The binder covers a patch of a bacterial CRM domain-containing protein where a helix lies beside a strand. Small alanines on the helix leave room for larger side chains, the strand offers backbone hydrogen bonds, and charged residues surround both.

The target sequence: MPLTGKQRRHLRALGHHLEPVVIVGQAGVTEGVIAAIEQALQDHELIKVKINEGPETRQEAAARIAEGAQAELAQLLGRTALVFKKRKKDSKFEKF

The starting binder, a 126-residue nanobody: EVQLVESGGGLVQPGGSLRLSCAASGRTSSINSMAWYRQAPGKGRELVAGIFRDGSTEYADSVKGRFTISRDNAKNTLYLQMNSLRPEDTAVYYCAALIFFYYDDSGENYESIRYWGQGTLVTVSS

This is the structural model for those sequences.
């Protein structure tokens, strides 16, 4: 489900105040990192991920996160990715 | 913007093979990754295989060893070679491309959009 420009702007506004809840370390985007992201998305739907220096460029890491977690990338700013995945039930973003 | 057109779907018996193709056109130089997804009737769309700008690949566990994703950059075409097909592989298969672009003039802010093809049906049945 593609996000509209308005939806993306809304998510970025909400994301401005978020603290990172998952950190991609020097090993890069591992299966463990993806599992952590998937859990965080289930819990919060909109999360911030810190991408430290590692084997991937920030764009490569963001792409691996988006594909691995089957999520939308609402923002990649510096080494911080704002990642969104709506829950199937009880979503806070049913109508936004 | 990018347009994606899938082809190669059809009816095949269990144990058979098919090769899916996805022709990309438009701003293809901005593609960060491409992937095949599938959606069986009554189920959500799931990732099957992805290929990244550096050529590295990933696969769903259910298709490892049977499916191979590849691309031809000169033709802007993505492929999925599907071998040893099973009835549970029956689905509409979608090509997807992840595009990064600046959304402001800072030079540091990117966003991504995933573009989808219209899908090609694969039926694995006796």
């Amino acid at each position: 489900m593609p996000l509209t420009g308005k939806q993306r702007r809304h998510l970025r506004a909400l994301g401005h105040h978020l603290e990172p809840v998952v950190i991609v370390g020097q090993a890069g985007v591992t299966e463990g990192v993806i599992a952590a992201i998937e859990q965080a998305l289930q819990d919060h739907e909109l999360i911030k991920v810190k991408i430290n220096e590692g084997p991937e460029t920030r764009q490569e890491a963001a792409a691996r996160i988006a594909e691995g977690a089957q999520a939308e990338l609402a923002q990649l700013l510096g080494r911080t990715a704002l990642v969104f995945k709506k829950r199937k039930k009880d979503s806070k973003f049913e109508k936004f | 913007e990018v347009q994606l057109v899938e082809s190669g779907g059809g009816l095949v018996q269990p144990g058979g093979s098919l090769r899916l193709s996805c022709a990309a056109s438009g701003r293809t130089s901005s593609i960060n990754s491409m992937a095949w997804y599938r959606q069986a009737p009554g189920k959500g769309r799931e990732l099957v295989a992805g290929i990244f700008r550096d050529g590295s690949t990933e696969y769903a566990d259910s298709v490892k060893g049977r499916f191979t994703i590849s691309r031809d950059n000169a033709k802007n075409t993505l492929y999925l070679q599907m071998n040893s097909l099973r009835p549970e592989d029956t689905a509409v298969y979608y090509c997807a491309a992840l595009i990064f672009f600046y959304y402001d003039d800072s030079g540091e802010n990117y966003e991504s959009i995933r573009y989808w093809g219209q899908g090609t049906l694969v039926t694995v049945s006796s």

Numbering is sequential along each chain and follows no antibody scheme. All structures and binding effects here come from computation, not measurement.

## Aspartate in place of Glu58

This replacement is predicted to be affinity-neutral. Glu58, in CDR2, only grazes the target's Gly68, and the shorter aspartate makes no steady contact, so there seems little to lose. The starting sequence remains the working design.

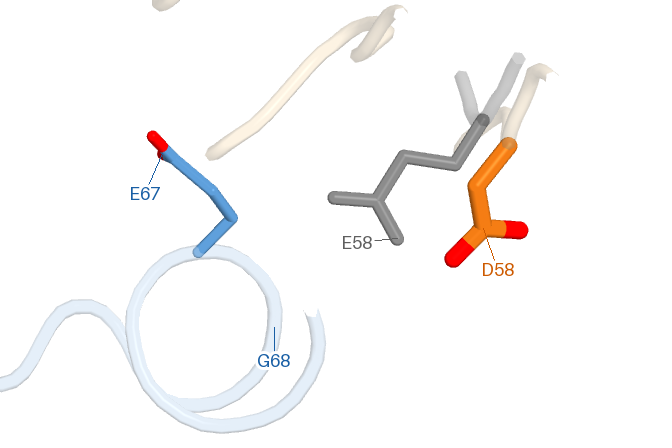
Aspartate (orange) in place of Glu58 (gray), with the target's Glu67 and Gly68 (blue). Only one of the repeated predictions is pictured each time, with dashes for its possible hydrogen bonds; the text counts only contacts that most of the models share.

## Alanine in place of Leu98

With alanine here, the binder's predicted hold is weaker. Leu98, in CDR3, rests against the target's Ala63. The variant cannot be placed confidently, but a lone methyl group probably leaves a gap over the helix.

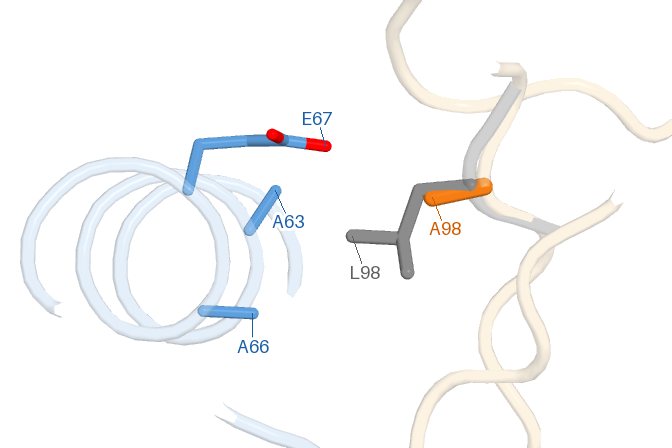
Alanine in place of Leu98, laid onto the earlier pose, with target Ala63, Ala66 and Glu67.

## Isoleucine in place of Ser33

Once isoleucine is in the sequence, affinity is expected to be lower. Ser33, in CDR1, hydrogen-bonds to the target's Glu67. No reliable pose emerges for the variant, which plausibly suffers from putting nonpolar bulk beside a carboxylate.

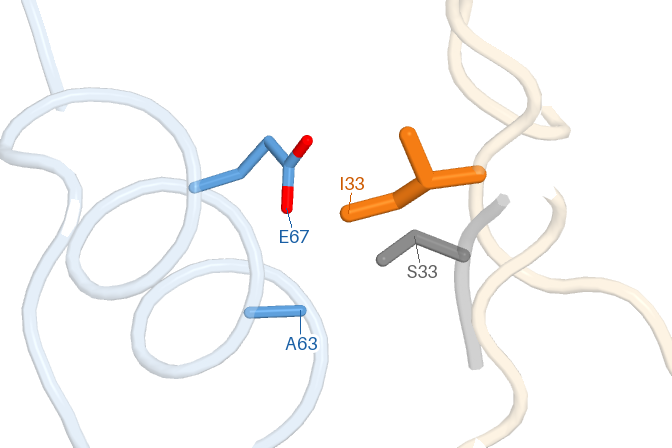
Isoleucine in place of Ser33, with target Ala63 and Glu67.

## Methionine in place of Ser56

In the modelled complex, this change is about neutral for affinity. The CDR2 serine hydrogen-bonds to the target's Arg64, while methionine lies against that arginine. One contact apparently substitutes for the other, and serine stays.

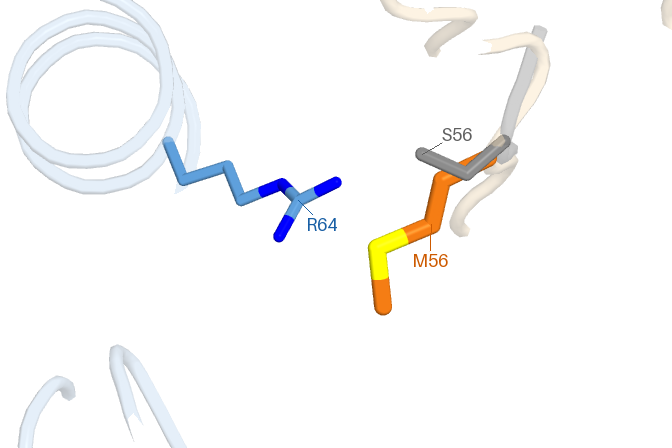
Methionine in place of Ser56, with target Arg64.

## Tyrosine in place of Phe100

The computed hold is weaker in this design. Phe100, in CDR3, nestles among the target's Gln59, Ala62, Ala63 and Leu73. The variant's pose is uncertain, but this largely nonpolar spot may offer tyrosine's hydroxyl neither room nor a partner.

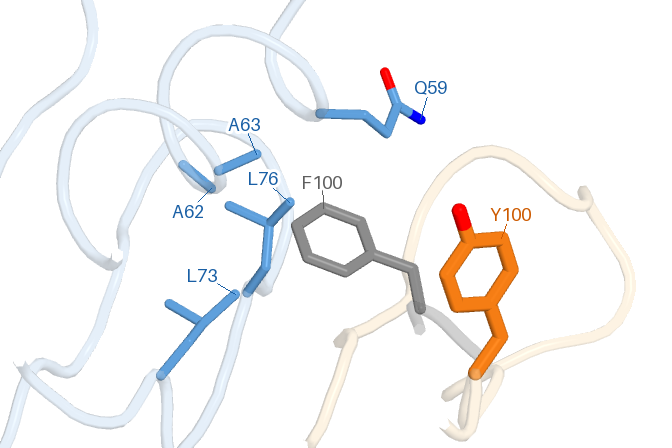
Tyrosine in place of Phe100, with target Gln59, Ala62, Ala63 and Leu73.

## Lysine in place of Arg114

With lysine in the sequence, predicted affinity falls. Arg114, in CDR3, hydrogen-bonds to the target's backbone at Ala66 and Ala71 and forms salt bridges with its Glu67 and Glu72. Lysine keeps the charge yet yields no dependable pose, suggesting that arginine's broad, hydrogen-bonding tip matters.

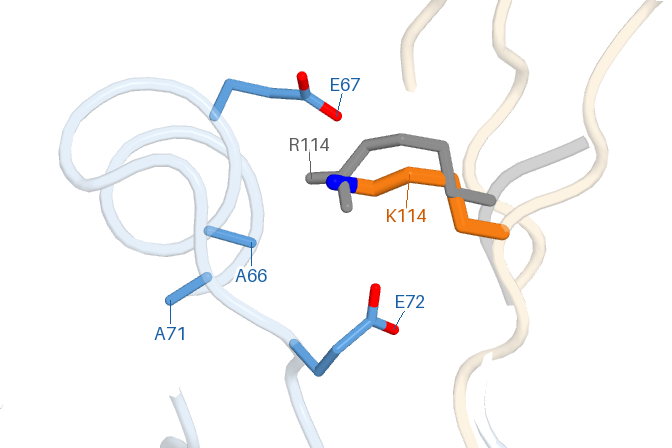
Lysine in place of Arg114, with target Ala66, Glu67, Ala71 and Glu72.

## Glutamate in place of Asn32

This replacement is predicted to enhance affinity. Asn32, in CDR1, hardly reaches the target's Gln59 and Ala63. Glutamate, probably helped by its extra length, lies against Gln59 and hydrogen-bonds to it, while the binder's Ser33 settles against target Glu67. Glu32 joins the working design.

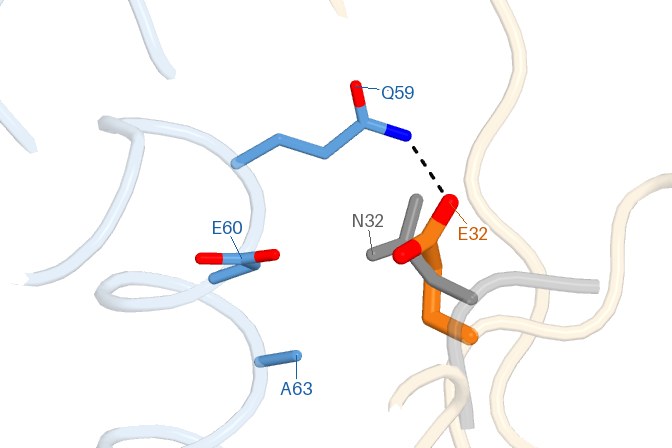
Glutamate in place of Asn32, with target Gln59, Glu60 and Ala63.

## Lysine in place of Phe52

Here the modelled hold is far weaker. Phe52, in CDR2, lies across Ala63, Arg64 and Glu67 of the target helix. The variant has no trustworthy pose, and a flexible, charged chain is presumably a poor substitute for a flat ring.

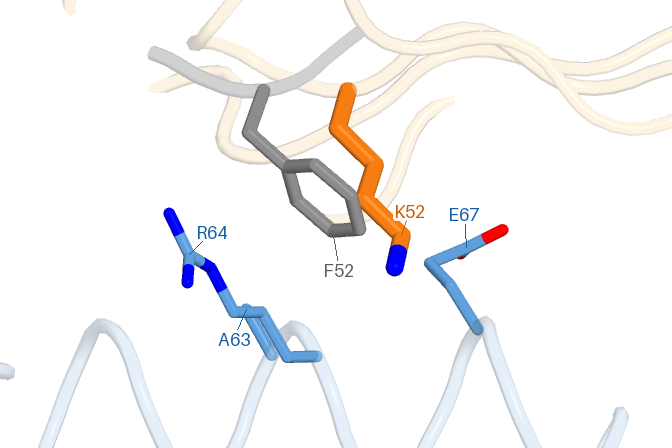
Lysine in place of Phe52, with target Ala63, Arg64 and Glu67.

## Glycine in place of Arg114

Once glycine is present, expected affinity is much lower. The complex cannot be modelled confidently, but glycine has no side chain to reach the target's backbone or glutamates as arginine does, and it may also loosen CDR3.

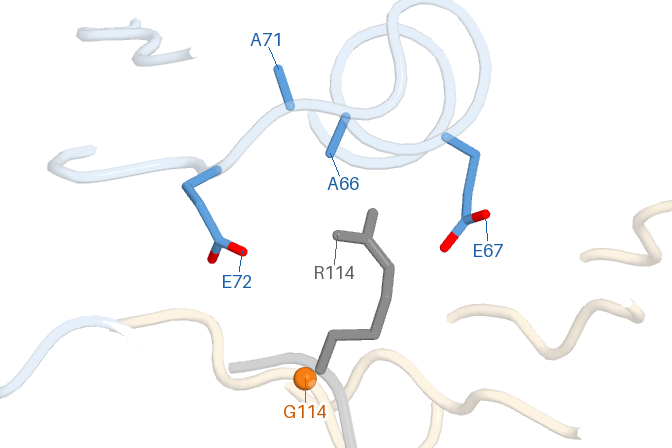
Glycine in place of Arg114, laid onto the earlier pose, with target Ala66, Glu67, Ala71 and Glu72.

## Aspartate in place of Tyr103

The computed effect on affinity is roughly neutral. Tyr103, in CDR3, leans on the target's Arg12 and Gln75 and hydrogen-bonds to the latter. Aspartate instead forms a salt bridge with Arg12, and the binder's Asn109 gains contact with Gln75, though its Arg114 loses the bridge to target Glu72. These changes seem to balance, and tyrosine stays.

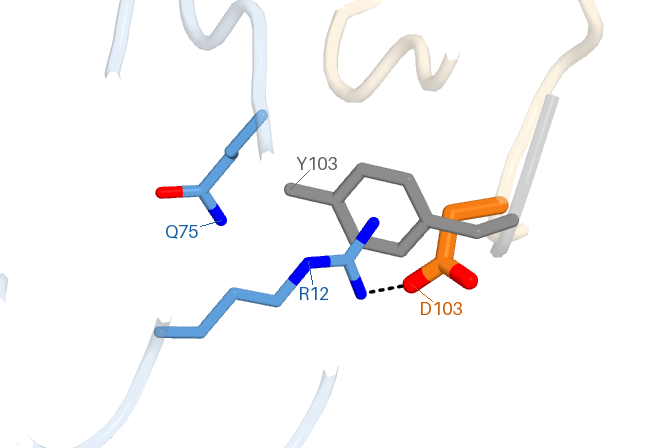
Aspartate in place of Tyr103, with target Arg12 and Gln75.

## Proline in place of Arg114

The binder's predicted grip is far weaker with proline. No convincing pose is found. Proline can supply neither arginine's hydrogen bonds nor its charge, the likely cause, and its ring also constrains the backbone.

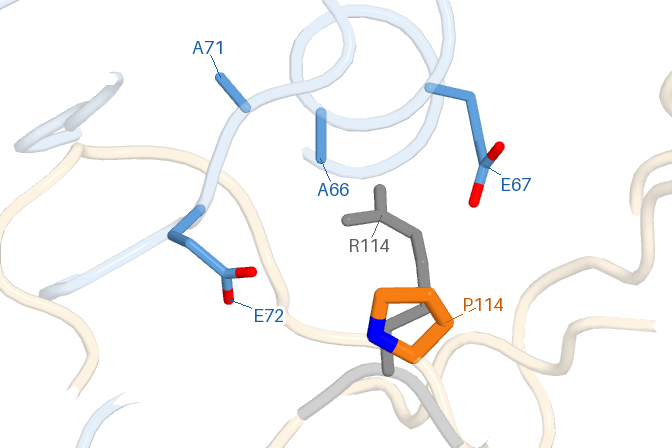
Proline in place of Arg114, laid onto the earlier pose, with target Ala66, Glu67, Ala71 and Glu72.

## Glutamine in place of Phe52

With glutamine here, computed affinity drops sharply. The ring that covers the target helix is gone, and the pose is unresolved. Since neutral glutamine fares badly as lysine does, lost aromatic packing is a likelier explanation than charge.

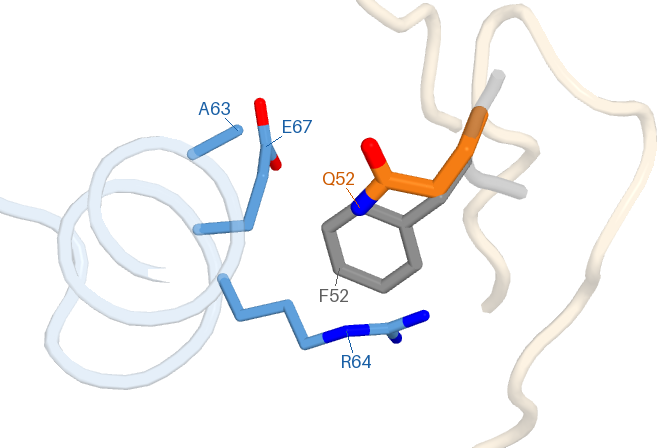
Glutamine in place of Phe52, with target Ala63, Arg64 and Glu67.

## Threonine in place of Ser56

This is predicted to be an affinity-neutral change. Threonine retains a hydroxyl and the hydrogen bond to the target's Arg64. Elsewhere, binder Glu111 gains contact with target Ala74, and binder Arg114 loses its bridge to target Glu72. The working design keeps serine.

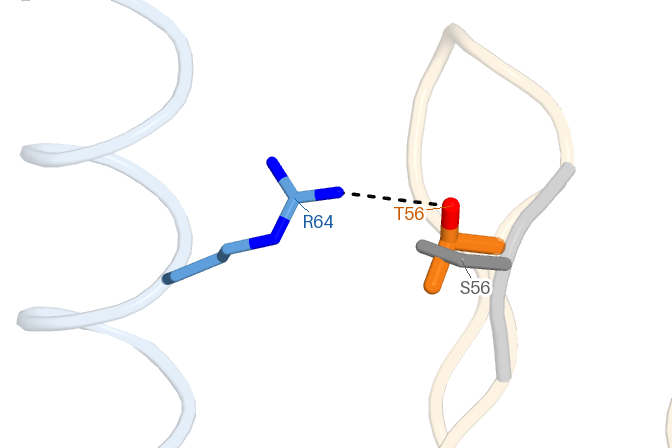
Threonine in place of Ser56, with target Arg64.

## Histidine in place of Ile113

In this design, the modelled hold is far stronger. Ile113, in CDR3, only brushes the target's Arg8, whereas histidine packs against it, perhaps because a flat ring suits arginine's flat tip. The gain comes even though binder Leu47 parts from target Gln70 and binder Arg114 loses its bridge to target Glu72. His113 is carried forward with Glu32.

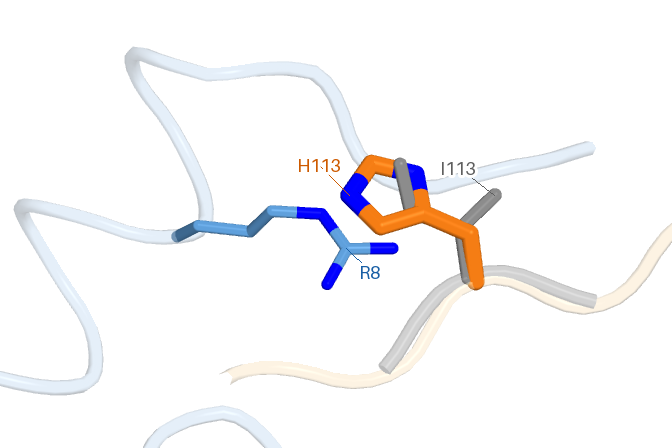
Histidine in place of Ile113, with target Arg8.

## Aspartate in place of Tyr103, alongside His113

Once aspartate enters this working design, predicted affinity is far lower. Tyrosine's contacts with the target's Arg12 and Gln75 are lost again, but now aspartate scarcely reaches Arg12 and forms no compensating salt bridge. A replacement tolerated in one background can be costly in another.

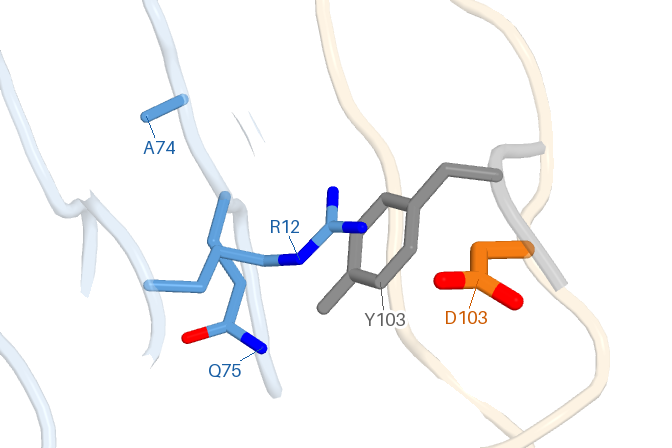
Aspartate in place of Tyr103, with target Arg12, Ala74 and Gln75.

## Aspartate in place of Asn109

For the modelled complex, this replacement is essentially affinity-neutral. Asn109, in CDR3, skims the target's Leu76 and Leu77. Aspartate forms a salt bridge with target Arg12, hydrogen-bonds to Gln75 and rests on Leu77. Among other shifts, the binder's Tyr103 loses its contacts with Gln75, which may offset the gains. Asparagine stays.

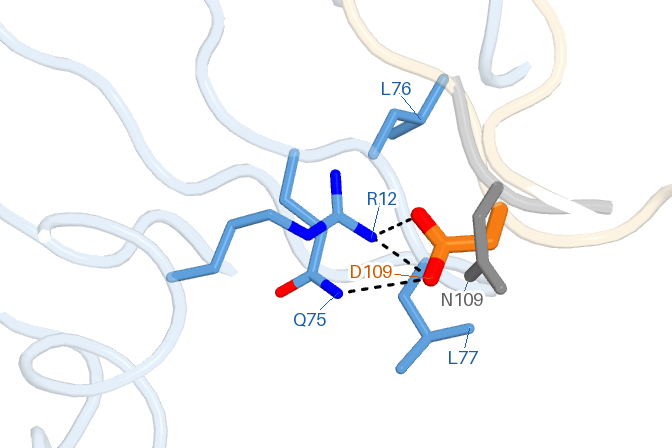
Aspartate in place of Asn109, with target Arg12, Gln75, Leu76 and Leu77.

## Aspartate in place of Tyr110

This design is expected to hold the target more weakly. Tyr110, in CDR3, lies against the target's Arg58, Gln59 and Leu76. Aspartate keeps the Leu76 contacts and a hydrogen bond to Gln59, and adds a salt bridge to Arg58. That apparently cannot repay the ring's lost packing, particularly as binder Leu98 and Tyr103 also lose contact with target Ala66 and Gln75, respectively.

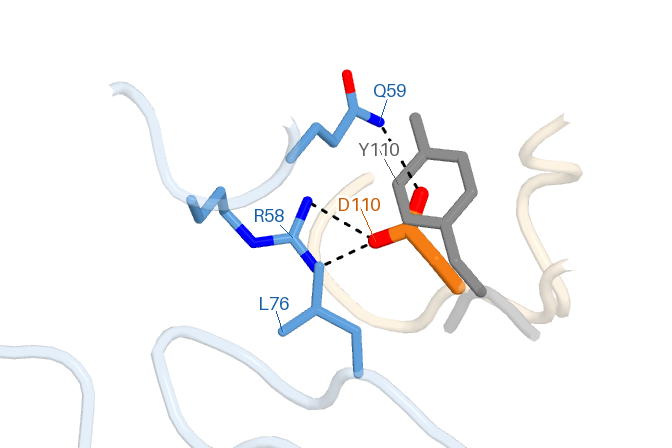
Aspartate in place of Tyr110, with target Arg58, Gln59 and Leu76.

## Proline in place of Tyr102

With proline in the sequence, predicted affinity is higher. Neither residue touches the target steadily, and binder Tyr110 loses its packing against target Arg58 and its hydrogen bond to Gln59. The contacts do not explain the gain, though proline may stiffen CDR3. Pro102 is kept.

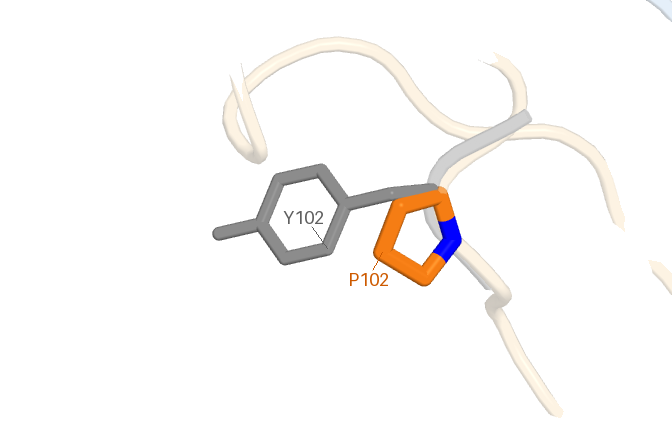
Proline in place of Tyr102, with no target residue near enough to draw.

## What this target wants

The best design combines Glu32, Pro102 and His113, and is predicted to bind far better than the start, with a confidently modelled interface.

Its sequence: EVQLVESGGGLVQPGGSLRLSCAASGRTSSIESMAWYRQAPGKGRELVAGIFRDGSTEYADSVKGRFTISRDNAKNTLYLQMNSLRPEDTAVYYCAALIFFPYDDSGENYESHRYWGQGTLVTVSS

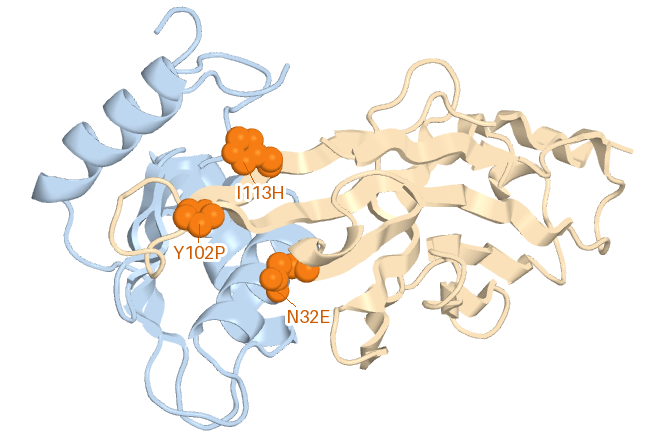
The final complex, with the target pale blue, the binder pale orange and the changed side chains as orange spheres.

Over the target helix, the predictions favor nonpolar packing from the binder's Phe52, Leu98 and Phe100, flanked by hydrogen bonds from Glu32 to target Gln59 and from the small Ser33 to target Glu67. At the helix's end they favor arginine at binder position 114, which engages both backbone and negative charge.

Along the strand, the binder's Tyr110 and Ser112 pair with the backbone of target Leu76 and Leu73. Rings are favored at binder position 110, and at 103 and 113, which face the target's Arg12 and Arg8. Proline suits binder position 102, while 56, 58 and 109 tolerate the replacements tried.

The predictions argue against shrinking the binder's Leu98, making Phe52 or Phe100 more polar, putting nonpolar bulk at Ser33, or replacing Arg114, even with lysine. They also discourage trading a well-packed tyrosine for aspartate just because a target arginine is near.